# Mutations in a nanobody against a Micrococcales type III secretion system SseB-like protein

Target sequence: MEGTEIAADDAAFRSDSLASALEAQDTVAVALALRNDGVIVPLLDVEGPVQVRVFRRGDADKYMLLLFSSAATYVTMVPEESDHRVLKYDAATLLEFLQQNVGVLEAVWFDVAGPHAMQAAPEDVIAALELPRAE

Starting nanobody, numbered sequentially: QVQLQESGGGLVQPGGSLRLSCAASGSTINIIFQGWYRQAPGKQREQVATILLGGNTFYADSVKGRFTISRDNAKNTVYLQMNSLKPEDTAVYYCNAEGLGADGVFEESWGQGTQVTVSS

A model of the two together, with the target as the first chain:
Amino acid sequence: MEGTEIAADDAAFRSDSLASALEAQDTVAVALALRNDGVIVPLLDVEGPVQVRVFRRGDADKYMLLLFSSAATYVTMVPEESDHRVLKYDAATLLEFLQQNVGVLEAVWFDVAGPHAMQAAPEDVIAALELPRAE
Amino acid sequence: QVQLQESGGGLVQPGGSLRLSCAASGSTINIIFQGWYRQAPGKQREQVATILLGGNTFYADSVKGRFTISRDNAKNTVYLQMNSLKPEDTAVYYCNAEGLGADGVFEESWGQGTQVTVSS
């Protein structure tokens, strides 16, 4: 599959509840959006199994996980790239990825190039995803 | 590549104020993070304040409420307004910019540093 056409306006490639939570800068609402909806995850443009694209500061030992409320907010970060591969992760998939990789992640960013960016510690996102539904 | 030039450091009494400036030149199109770090003698360099491409700001706990980062996009200049300065703020302050490079690696650019000394 040539990855040149993302359905950027497709509901599969955005979370309106996450976008609204970020606009409000409401960490509880962000957690609820992640639990009840999902988040857009950039992918490496490679053949074979799906691989999450992680980002790194220059000579840092650890990576940043950059997550997005939509494919459009990801495209804003990478304006010189012509191909944009994303998937929408649900809560279980995101939690599993974070748990498997927390030792190599230094930060999670939501919509890092957008007007409503939010930073989180990977451990805090894990904790939010593990909270009991009632509390 | 981007080149960064700090100005505005100096000697100030406790309780005083300083404003640091960081002018950027060269290619700035891929810059996502801009900000200020500081390093006191015998200590590791620490983040002070960060401003993102979209305008959001983040501060170290030790400076919240006293320092303000801002940006003038027309001048490609980032500012750090430092109020209520304390002796503990004495350090070399470094301007930083990080742009997304090839293969998803953010490339760091640093200014030369400007000394801030808070002493009575």
């Amino acid at each position: 599959m040539e990855g040149t056409e993302i359905a950027a306006d497709d509901a599969a490639f955005r979370s309106d509840s996450l976008a609204s939570a970020l606009e409000a800068q409401d960490t509880v609402a962000v957690a609820l959006a992640l639990r009840n909806d999902g988040v857009i995850v950039p992918l490496l443009d490679v053949e074979g199994p799906v691989q999450v694209r992680v980002f790194r500061r220059g000579d840092a030992d650890k990576y940043m996980l950059l997550l997005f409320s939509s494919a459009a907010t990801y495209v804003t970060m990478v304006p010189e790239e012509s191909d944009h591969r994303v998937l929408k992760y649900d809560a279980a998939t995101l939690l599993e990825f974070l748990q498997q990789n927390v030792g190599v992640l230094e930060a999670v960013w939501f919509d890092v190039a957008g007007p409503h960016a939010m930073q989180a510690a990977p451990e805090d996102v894990i904790a939010a995803l593990e909270l009991p539904r009632a509390e | 590549q981007v080149q960064l030039q700090e100005s505005g450091g100096g000697l100030v009494q406790p309780g005083g104020s300083l404003r640091l400036s960081c002018a950027a030149s060269g290619s700035t199109i891929n810059i996502i993070f801009q900000g200020w770090y500081r390093q006191a003698p015998g200590k590791q360099r620490e983040q002070v304040a960060t401003i993102l491409l979209g305008g959001n700001t983040f501060y170290a706990d030790s400076v919240k409420g006293r320092f303000t980062i801002s940006r003038d996009n027309a001048k490609n200049t980032v500012y750090l307004q430092m109020n209520s300065l304390k002796p503990e703020d004495t350090a070399v302050y470094y301007c930083n910019a990080e742009g997304l490079g090839a293969d998803g690696v953010f490339e760091e650019s640093w200014g030369q540093g400007t000394q801030v000394t808070v002493s009575s």

All structures and effects on binding described here are computed predictions rather than measurements.

## I32A and F106E

Combining I32A with F106E is expected to reduce affinity sharply. In the parent sequence, I32 in CDR1 rests on target V112, while F106 in CDR3 lies against target F55, R56, R57, M64 and L66. The mutant cannot be placed reliably. Shortening one hydrophobic side chain and charging the other could both contribute.

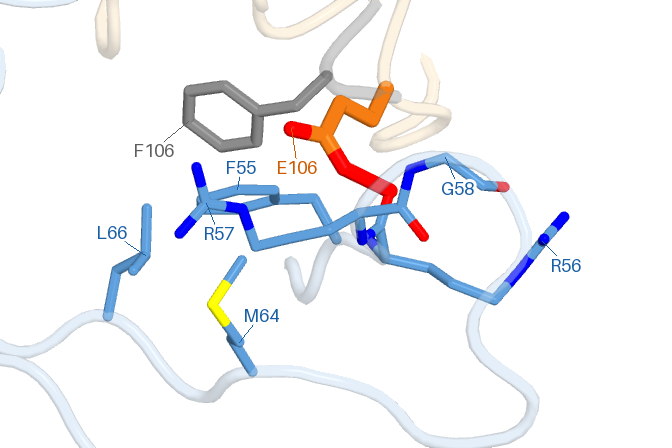
F106E, with the old side chain gray, the new one orange, and target F55, R56, R57, G58, M64 and L66 blue. Only one of the repeated predictions is pictured each time, with dashes for its possible hydrogen bonds; only those that persist from model to model count as bonds in the text.

## V105I

V105I leaves predicted affinity essentially unchanged and is not retained. Either residue at this CDR3 position contacts target R56, so the extra carbon apparently adds little. Binder F106 stops packing against R56 without evident cost.

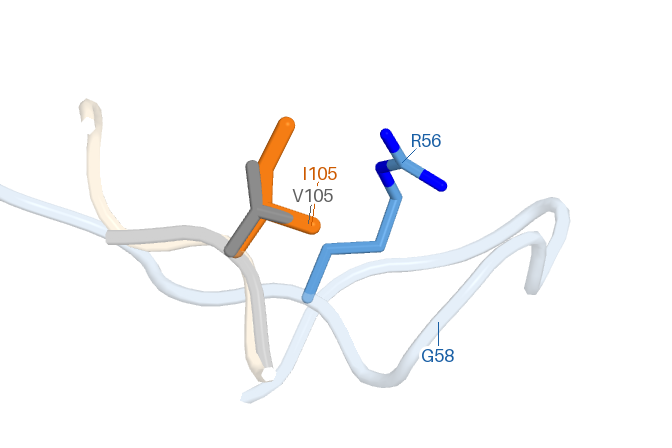
V105I beside target R56 and G58.

## F106L and E108D

The CDR3 pair F106L and E108D gives a predicted loss. Leucine preserves the backbone hydrogen bonds to target R56 and G58 but no longer packs against F55, R56 or L66. The shorter D108 gives up marginal contact with target R57 and G58. Lost aromatic packing is a plausible cause, although this mutant cannot separate the mutations.

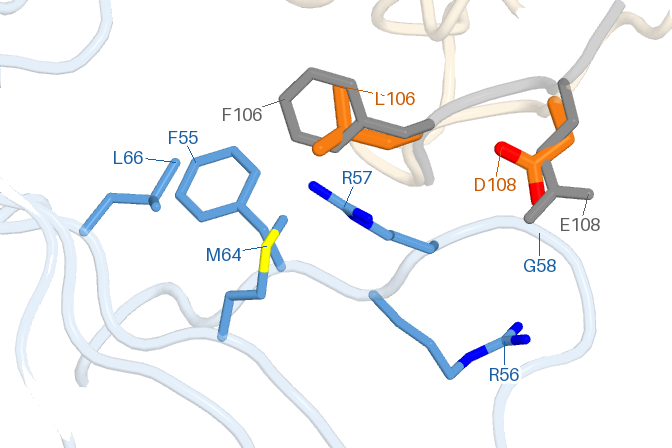
F106L and E108D with target F55 to G58, M64 and L66.

## I29V

No appreciable change is predicted for I29V, and the parent sequence stands. Both side chains at this CDR1 position only graze target E80, so removing a carbon presumably disturbs little.

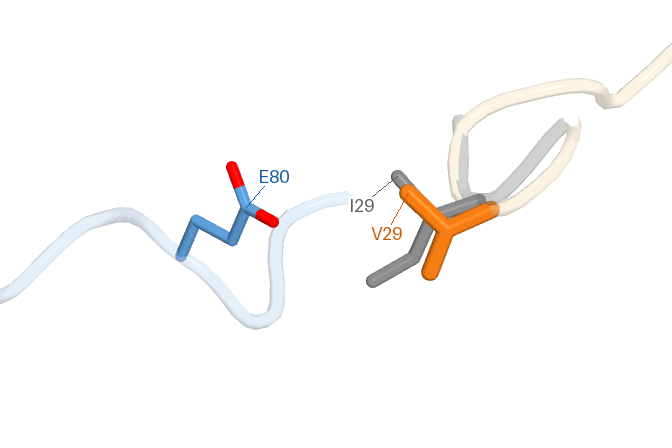
I29V near target E80.

## N30Y and E98Y

A large predicted loss follows from N30Y with E98Y. Originally, N30 in CDR1 just reaches target E80, and E98 in CDR3 forms a salt bridge with target R57. The bulky rings may be hard to accommodate, but no dependable complex emerges to show which matters.

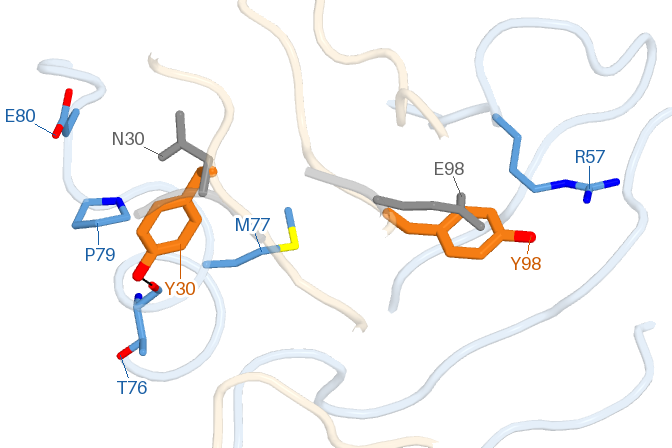
N30Y and E98Y with target R57, T76, M77, P79 and E80.

## N56A

N56A is expected to enhance affinity and enters the parent sequence. This CDR2 asparagine contacts target H116 and A117 and hydrogen-bonds to the A117 backbone, whereas alanine only brushes P115 and A117. Elsewhere, binder I29, I32 and L52 gain packing against target E80, M77 and V112, respectively. A smaller residue may let the neighbouring loops settle closer.

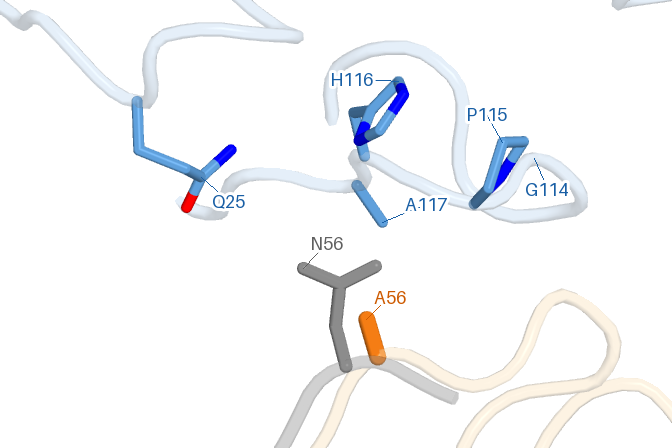
N56A beside target G114, P115, H116 and A117.

## F106L

Alone, F106L produces a predicted loss. The backbone hydrogen bonds to target R56 and G58 survive, but packing against target F55, R56, M64 and L66 shrinks to M64 only. The broad phenyl ring seems to cover this largely hydrophobic patch better than leucine does.

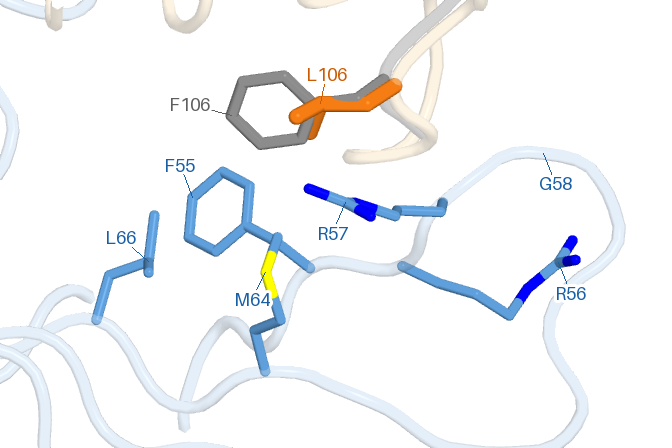
F106L with target F55 to G58, M64 and L66.

## G54Y and L100V

Together, G54Y and L100V are expected to reduce affinity. In CDR2, tyrosine turns faint contact with target A113, G114 and P115 into packing and also reaches T76. In CDR3, valine keeps target F55 and adds M77 and V78. Binder L53 loses target A113, but the contacts do not readily explain the outcome.

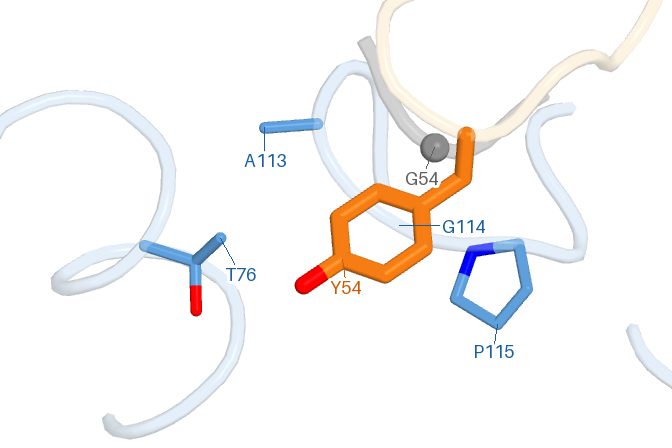
G54Y with target T76, A113, G114 and P115.

## I32T and F33L

The CDR1 mutations I32T and F33L bring a large predicted loss. In the parent sequence, I32 contacts target M77 and V112, and F33 sits among target R57, M64, W109 and V112. The mutant has no reliable placement. Added polarity and removal of the ring may each weaken this hydrophobic cluster.

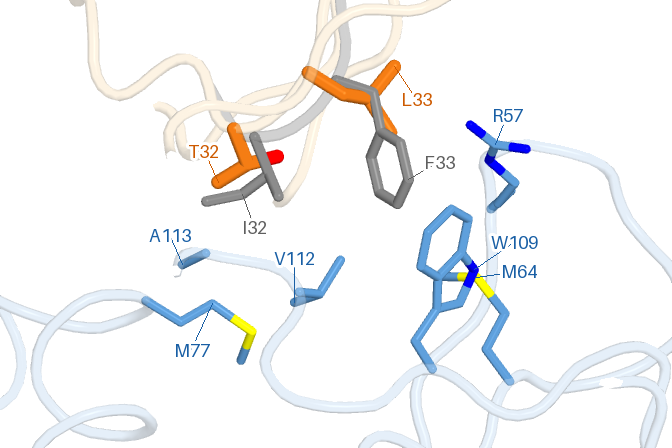
I32T and F33L superimposed on the parent pose, with target R57, M64, M77, W109 and V112.

## F58Y and L100E

Predicted affinity falls with F58Y and L100E. Either ring at CDR2 position 58 lies against target W109. Binder residue 100, however, leaves target F55 for E80, bringing its new negative charge near E81. Binder F106 also loses target L66 and its hydrogen bond to G58. Repulsion and lost hydrophobic contact probably outweigh new contacts elsewhere, though F58Y may contribute.

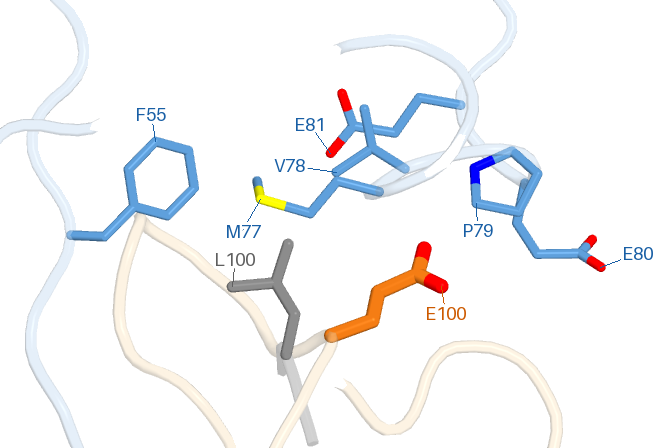
L100E with target F55, M77, E80 and E81.

## E98N

E98N is expected to reduce affinity. The salt bridge and packing with target R57 give way to a glancing contact, and binder F106 loses target L66. A new hydrogen bond from framework Y37 to target R57 apparently fails to compensate.

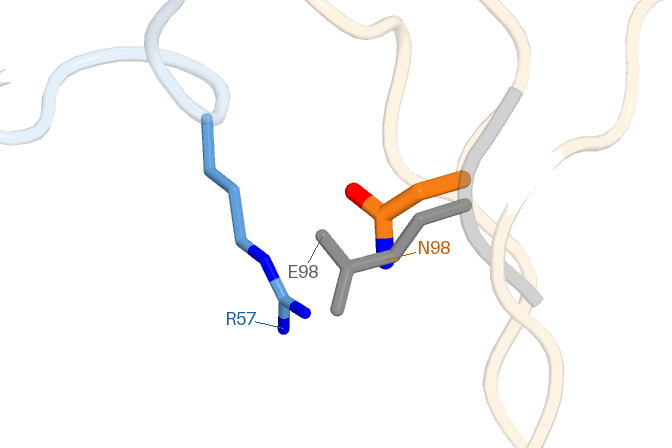
E98N beside target R57.

## A56S and G99K

A56S with G99K yields a predicted gain, and both are carried forward. Where alanine only skims the target, serine hydrogen-bonds to the backbone of P115 and A117 and packs against A117. Binder L100 also gains target M77. Neither glycine nor lysine at CDR3 position 99 makes lasting contact. A compact hydroxyl suited to exposed backbone is the simpler explanation, but an indirect effect of K99 remains possible.

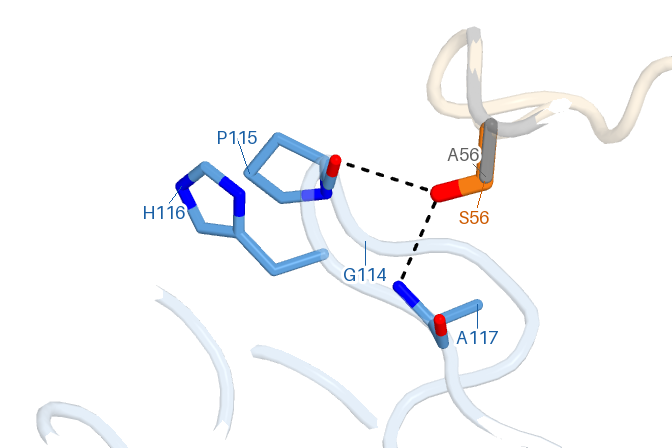
A56S with target G114, P115, H116 and A117.

## I29N and F106L

Pairing I29N with F106L is predicted to be roughly neutral, and neither is kept. Binder N29 adds a hydrogen bond to the existing contact with target E80, while L106 retains its backbone bonds and target M64 but loses F55. Elsewhere, binder S56 gains a bond to the target G114 backbone, and packing against target M77 and V112 thins. The polar gains may offset leucine's earlier cost.

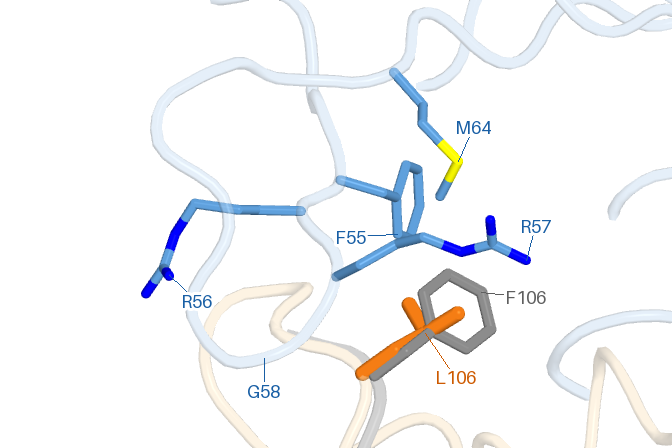
F106L with target F55 to G58 and M64.

## F58S and E98W

F58S and E98W together are expected to reduce affinity greatly. Serine abandons the contacts of binder F58 with target W109 and A117, while tryptophan lies against target R57 without the salt bridge. Uncovering the target's W109 ring is plausibly costly, although bulk at binder position 98 may also matter.

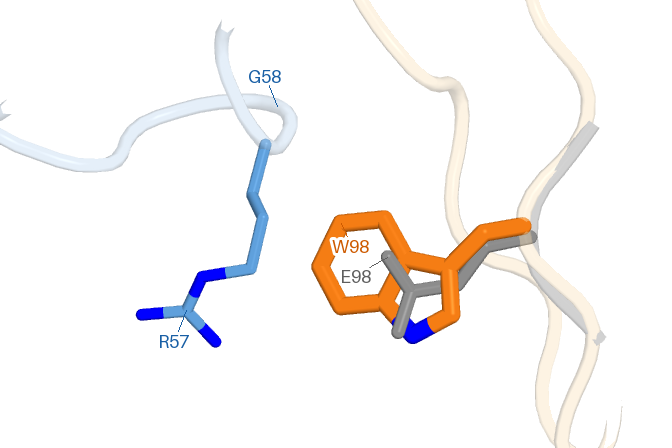
E98W beside target R57 and G58.

## V105I with S56 and K99 present

In this background, V105I again has no clear predicted effect and is set aside. Valine and isoleucine both contact target R56 and G58, suggesting that either branched side chain suffices.

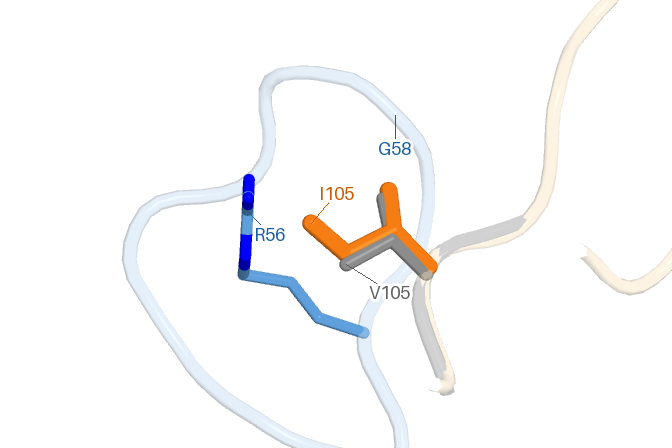
V105I with target R56 and G58.

## E98A and G101M

The CDR3 mutations E98A and G101M are expected to enhance affinity, and both are retained. Alanine trades the salt bridge for packing against target R57, while methionine lightly touches target R53, where glycine had no stable contact. Binder N96 gains a hydrogen bond to target R57, the binder A102 backbone bonds to target R53, and binder F58 reaches target M118. Given the predicted loss with E98N, removing the charge is unlikely to be enough. Alanine's small size, M101 or both may allow the loop to rearrange.

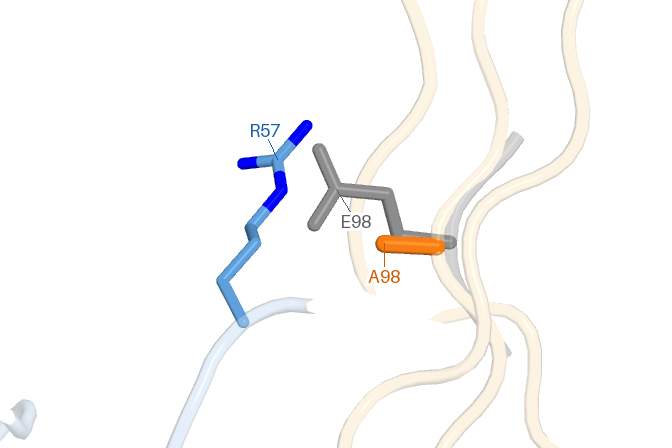
E98A beside target R57.

## N56S, E98A, G99K and G101M combined

The best design carries these four mutations and shows a large predicted gain over the starting nanobody.

Final sequence: QVQLQESGGGLVQPGGSLRLSCAASGSTINIIFQGWYRQAPGKQREQVATILLGGSTFYADSVKGRFTISRDNAKNTVYLQMNSLKPEDTAVYYCNAAKLMADGVFEESWGQGTQVTVSS

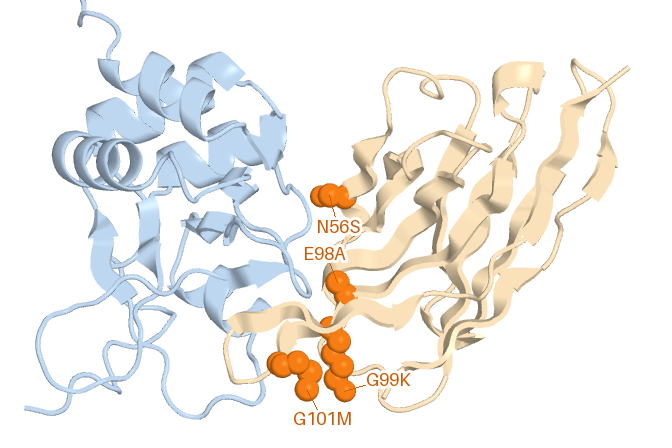
The final complex, with the target pale blue, the binder pale orange and the mutated side chains as orange spheres.

## What the predictions favor

The predictions favor hydrophobic coverage of target F55, M64, L66, M77, W109 and V112. The binder supplies this through aromatic F33, F58 and F106 and aliphatic I32, L52 and L100. Of these, only F106 is tested alone, and its ring is preferred, although leucine is tolerated in a later background alongside N29.

Polar contacts complete the modelled interface. The backbone of binder G104 and F106 pairs with that of target R56 and G58. Binder position 56 favors a small residue, with serine able to bond to the target backbone. Target R57 is held by hydrogen bonds from binder Y37 and N96 and a salt bridge from E108, and binder position 98 can be alanine, at least with M101 present. Conservative mutations at binder positions 29 and 105 change little.

The predictions argue against asparagine at binder position 98. On the less direct evidence of double mutants, they also disfavor large rings at 98 or 54, acidic residues at 100 or 106, and smaller or more polar replacements at 32, 33 and 58.